Scientist: This site is built largely from loops, where exposed hydrophobic side chains sit among both acidic and basic ones. A binder has to cover the greasy parts while remaining compatible with the charges beside them. The target is a calcineurin-like phosphoesterase domain-containing protein from Chloroflexota, possibly just one domain of it, and the binder is a 94-residue minibinder.

The target sequence is: MRYAIIADIHSNLTAFQAVLDDIQTQERVDKIWCLGDIVGYGPDPHECIELLRKTDHICVAGNHDRAVIGMLDLSGFNPNAAEAVEWTIEKLSNGDITYLKNLPERIEDDDFLLVHGSPREPIMEYILSVSVARQNFDCFRTKYCLIGHTHVPQAYSLDEKNNCTVNRFLPTIKLITGNTRLIINPGAVGQPRDGNPEASYAIYDNQTRVVRLRRVPYDMRLTQDRIMESGLPPRLAARLETGE

The starting binder is: GLEELLRAMPNMDFDQLFEVADDIVEAYKKNGDVTEDELQILLKLADVLVAKYGNDLEDAIYYTQYQVLELTMIVYKKLGRYDELREFREKHGV

How are replacements in the binder judged?

Colleague: Both the structures and the changes in binding come from computation, and neither is measured. Each round makes one replacement in the parent, meaning the best design so far, and compares the variant with it.

Scientist: The first round is D56W, in a binder loop. What happens?

Colleague: Computed binding goes down. The aspartate has no consistent contact with the target, and the tryptophan only grazes target N78. Binder D59 picks up contacts with target Y41 and Y126, so the contacts alone don't explain the decline. One possibility is that a large hydrophobic ring, finding nowhere to bury itself, suits this loop less well than a small polar group. D56 stays.

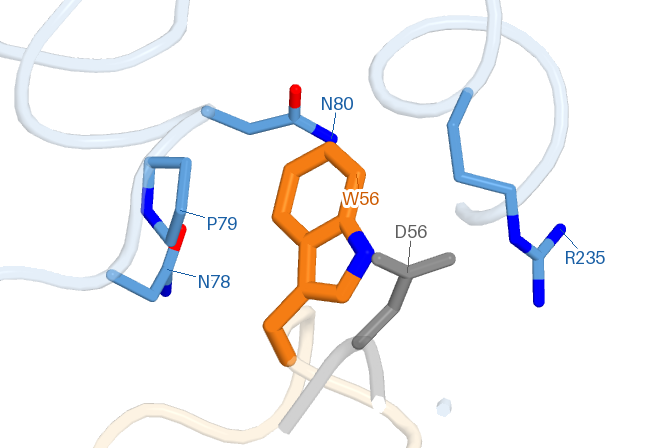
D56W near target N78, P79, N80 and R235, with the old side chain in gray, the new one in orange and target residues in blue. In every panel, a dashed line is a polar contact in that particular model; the description keeps to bonds found in a majority of the models.

Scientist: What about A60G, in helix 4?

Colleague: Computed binding goes down sharply. In the parent, the alanine methyl rests against target Y126. With glycine, the binder cannot be placed reliably on the target, so there are no new contacts to read. Glycine removes that methyl and also tends to destabilize helices, and either effect could be responsible. The parent keeps A60.

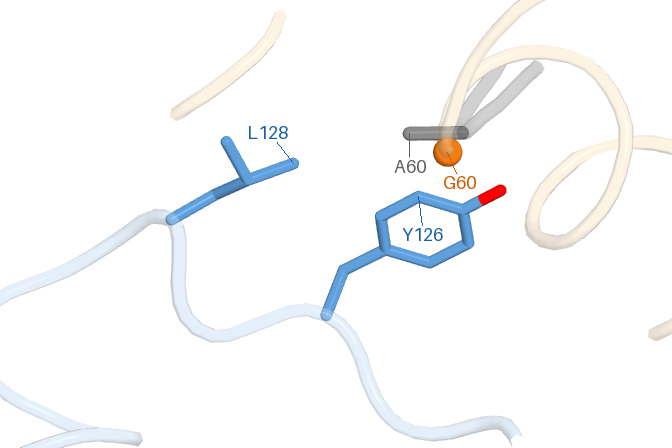
A60G, overlaid on the parent's pose, with target Y126 and L128.

Scientist: Next door in the same helix, how does D59N fare?

Colleague: It sends computed binding far down. The aspartate forms salt bridges with target R193 and R239 and a hydrogen bond with target Y41, whereas the asparagine variant has no dependable predicted arrangement. Asparagine is nearly the same size and can still hydrogen bond, but it is neutral. That suggests the negative charge is what matters beside these arginines, and D59 remains.

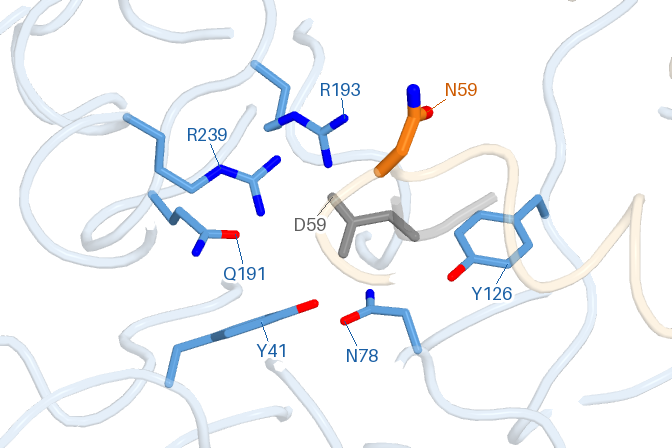
D59N, superimposed on the parent's pose, with target residues including Y41, R193 and R239.

Scientist: And D59E at that position?

Colleague: Computed binding is about level. Glutamate keeps the salt bridge to target R193 and the hydrogen bond to target Y41, and its longer reach adds a hydrogen bond to target H64. However, both it and binder E58 lose their bridges to target R239. The gains and losses may cancel. Taken with the asparagine result, this implies that charge matters more here than exact length. With no advantage to glutamate, the parent is unchanged.

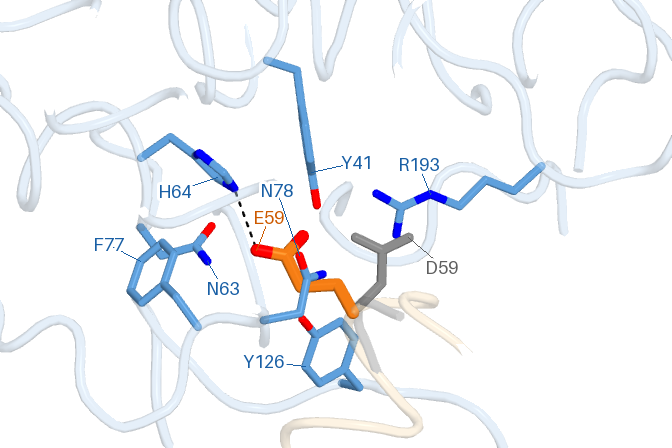
D59E among target residues including Y41, H64, N78 and R193.

Scientist: Over in helix 2, what does E26Q do?

Colleague: Computed binding goes up. The glutamate has a salt bridge with target R120, but it also sits close to target E121 and E125, which share its charge. Glutamine still lies against R120 and now hydrogen bonds to E121. Its amide can donate a hydrogen bond to a carboxylate, so it plausibly turns a repelling neighbor into a partner, which may be worth more than the lost bridge.

Other contacts shift too. Binder L57 meets target P79, and binder D59 meets target Y126. Meanwhile binder F18 leaves Y126, binder D22 leaves target V132, and binder Y66 loses its hydrogen bond to target S75. The E26Q variant becomes the parent.

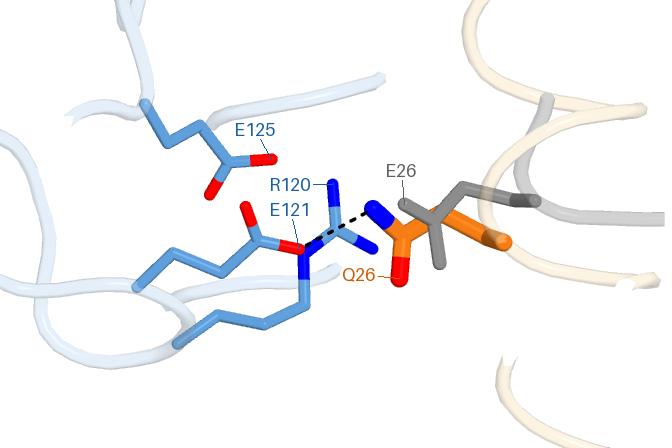
E26Q beside target R120, E121 and E125.

Scientist: How does Q65R, in helix 4, compare with that parent?

Colleague: Up goes computed binding, although neither glutamine nor arginine holds a lasting contact with the target here. The visible difference is that neighboring binder Y66 regains its hydrogen bond to target S75. Arginine might act indirectly, through helix stability or the charge of this acidic binder, but the contacts don't establish a cause. Q65R is carried forward with E26Q.

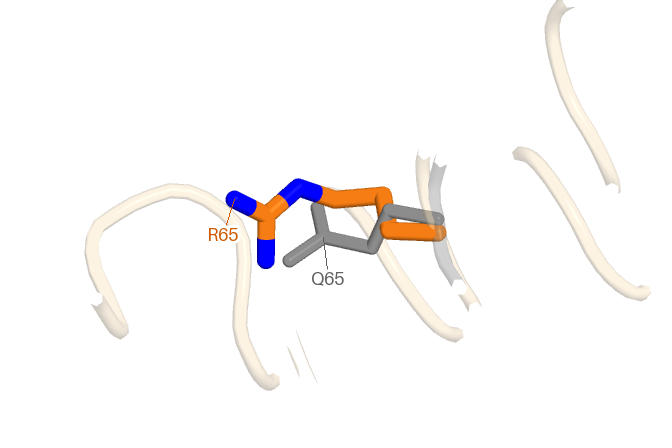
Q65R, with no target residue near enough to be drawn.

Scientist: The next round is E19D, in helix 2. Which way does it go?

Colleague: Computed binding goes up. Glutamate hydrogen bonds to target S129 and lies against both that serine and target S131. Aspartate, a methylene shorter, keeps only the hydrogen bond, while binder F18 gains contact with S129. The shorter side chain may make the same bond with less flexibility to give up, or let the helix settle more snugly. E19D joins the parent.

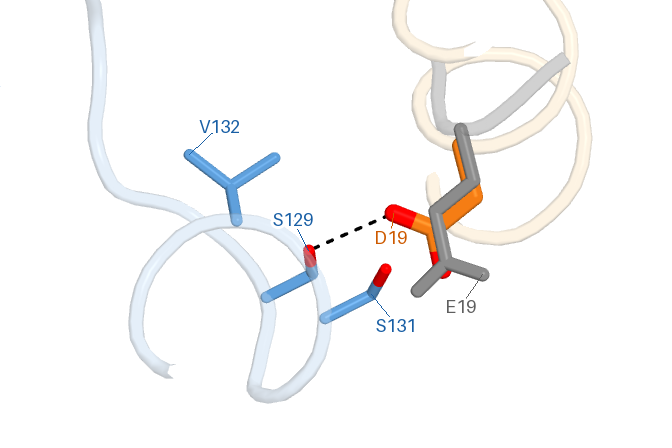
E19D with target S129, S131 and V132.

Scientist: A turn along that helix, what comes of D22S?

Colleague: There is little change in computed binding. The aspartate forms a salt bridge with target R120 and, in this parent, touches target V132, but it is also near the negative charge of target E125. Serine hardly reaches any of them. Elsewhere, binder F18 gains contact with target Y126, and binder D23 hydrogen bonds to target Q135. Removing an attraction and a repulsion together probably comes out about even. D22 is retained.

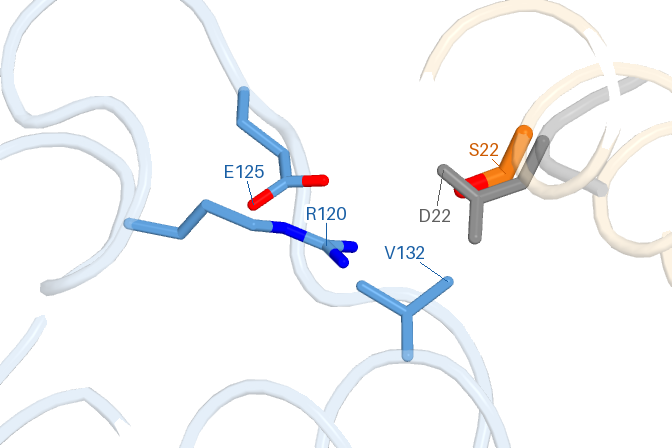
D22S with target R120, E125 and V132.

Scientist: What is the result of Y66L, in helix 4?

Colleague: Computed binding goes down a long way. The tyrosine lies over target S75 and G76 and hydrogen bonds to the serine. Leucine only brushes those residues, and binder Y62 also loses its contact with G76. Glycine leaves the backbone accessible, so a broad, flat ring can lie closely against it. Leucine is shorter, branched and has no hydroxyl, so it seems to offer neither the shape nor the polar contact. This round cannot separate those effects. Y66 stays.

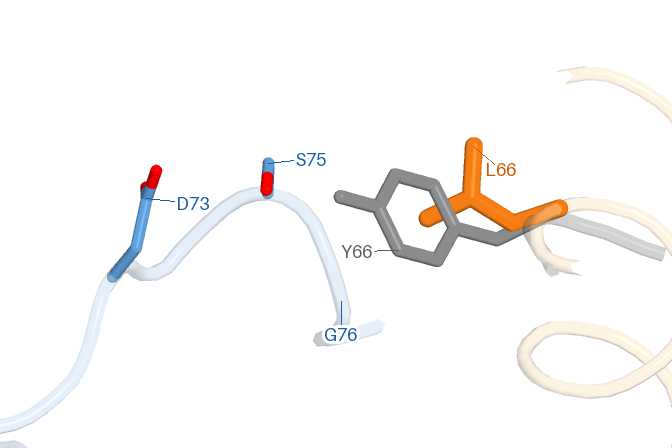
Y66L next to target D73, S75 and G76.

Scientist: And F18L, in helix 2?

Colleague: That takes computed binding down. Phenylalanine spans target L128, S129 and V132, while leucine reaches only V132. Both side chains are hydrophobic, so the likely shortcoming is that leucine covers less of the patch. The parent holds on to F18.

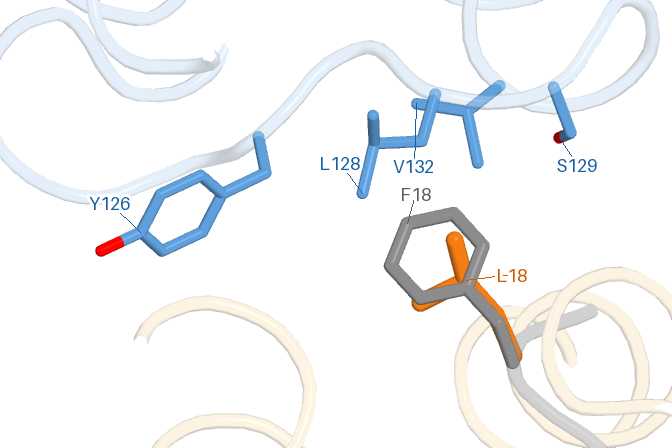
F18L with target Y126, L128, S129 and V132.

Scientist: Back in helix 4, how does Y63I turn out?

Colleague: Computed binding goes down steeply. The tyrosine touches target G76, M124 and Y126, linking separate loops of the site. Isoleucine retains only Y126, and binder F18 loses touch with target S129. The compact side chain apparently cannot span the same gap, and its branching next to the backbone may also restrict how it fits from a helix. Y63 is kept.

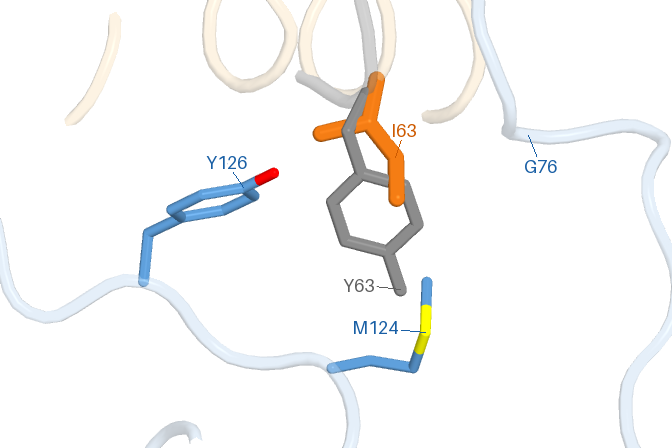
Y63I with target G76, M124 and Y126.

Scientist: What does the round with F18H show?

Colleague: With histidine, computed binding goes down. Its ring keeps contact with target L128 but gives up target S129 and V132, and a new contact between binder A60 and L128 doesn't make up the difference. Histidine is aromatic, but smaller and more polar than phenylalanine. It holds one end of the patch and leucine holds the other, which suggests that the position needs enough nonpolar surface to cover both. F18 again remains.

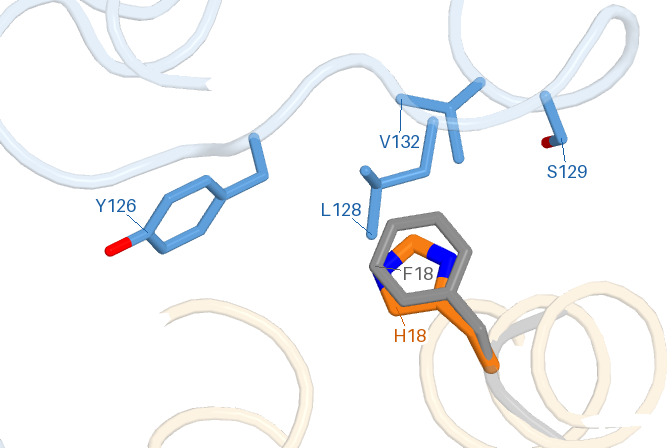
F18H alongside target Y126, L128, S129 and V132.

Scientist: Earlier in helix 2 there is D15I. What is its effect?

Colleague: Computed binding goes up. The aspartate has no persistent partner on the target, whereas isoleucine settles against target L128, which binder F18 also touches. A carboxylate has little to offer an exposed leucine, but a hydrocarbon side chain can shield it from water, probably extending the hydrophobic patch. D15I enters the parent.

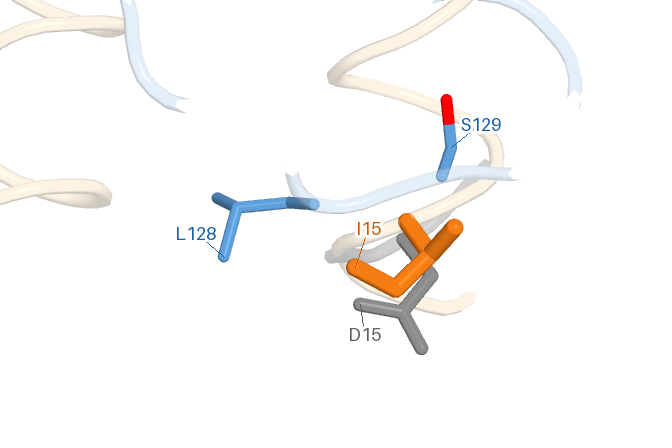
D15I near target L128 and S129.

Scientist: On that parent, what does D19N do?

Colleague: Computed binding holds roughly steady. Asparagine hydrogen bonds to target S129 just as aspartate does. Since the longer glutamate fares worse than aspartate, length appears to count for more than charge here. Compare binder position 59, where the same replacement is very costly: that aspartate faces arginines, while this one faces a neutral hydroxyl. D19 stays.

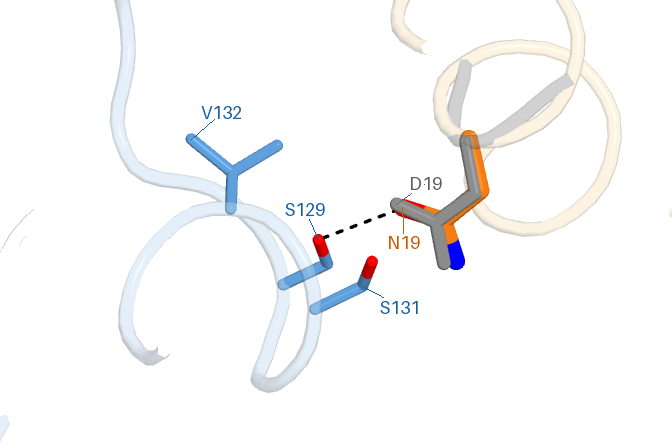
D19N beside target S129, S131 and V132.

Scientist: And how does I15L compare?

Colleague: It leaves computed binding about where it is. Leucine rests on target L128 as isoleucine does, so this contact seems to need a nonpolar side chain without being particular about its branching. The parent keeps I15.

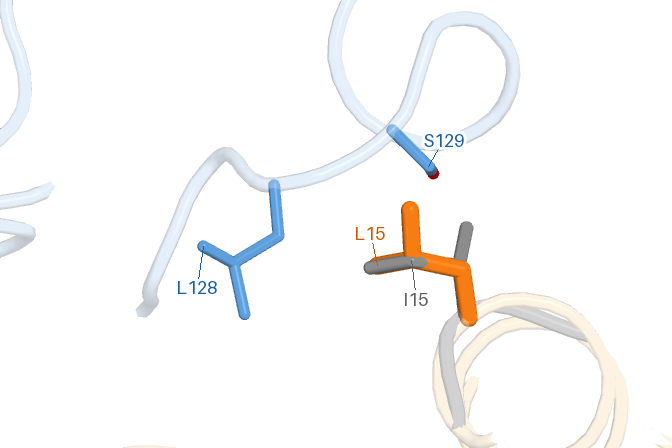
I15L with target L128 and S129.

Scientist: Which design comes out best overall?

Colleague: The one carrying D15I+E19D+E26Q+Q65R. Its computed binding is far above that of the starting binder, and its interface is predicted with confidence.

Its sequence is: GLEELLRAMPNMDFIQLFDVADDIVQAYKKNGDVTEDELQILLKLADVLVAKYGNDLEDAIYYTRYQVLELTMIVYKKLGRYDELREFREKHGV

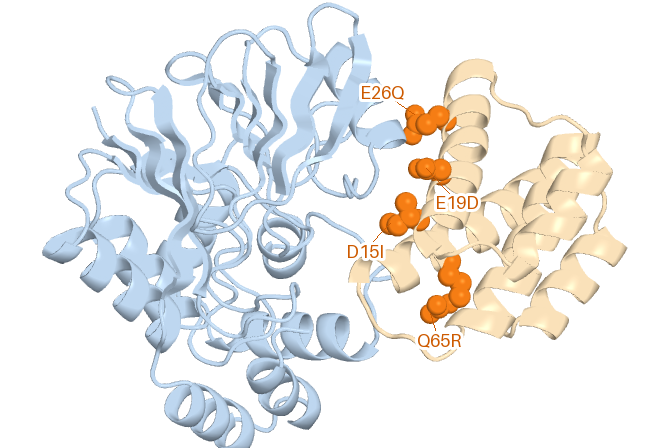
The whole final complex, with the target in pale blue, the binder in pale orange and the side chains that differ from the start as orange spheres.

Scientist: So what does this target want from a binder?

Colleague: On binder helix 4, the predictions favor tyrosines at 63 and 66, lying against the target loop around G76, with Y63 also reaching target M124 and Y126. Binder Y62 covers target G76 through P79, though no round tests it. They also favor alanine at binder position 60 against target Y126, and either acidic residue at 59 facing target R193.

On binder helix 2, they favor phenylalanine at 18 across target L128 and V132, isoleucine or leucine at 15 beside L128, and a short hydrogen-bonding residue at 19 for target S129. Near the mixed charges of target R120, E121 and E125, glutamine is preferred to glutamate at binder position 26, while position 22 accepts aspartate or serine. Arginine at binder position 65 is favored without a direct contact to explain it.

The predictions argue most strongly against neutralizing binder position 59, putting glycine at 60, or exchanging the tyrosines at 63 and 66 for smaller aliphatic residues. They also disfavor a smaller side chain at 18 and a bulky tryptophan at loop position 56.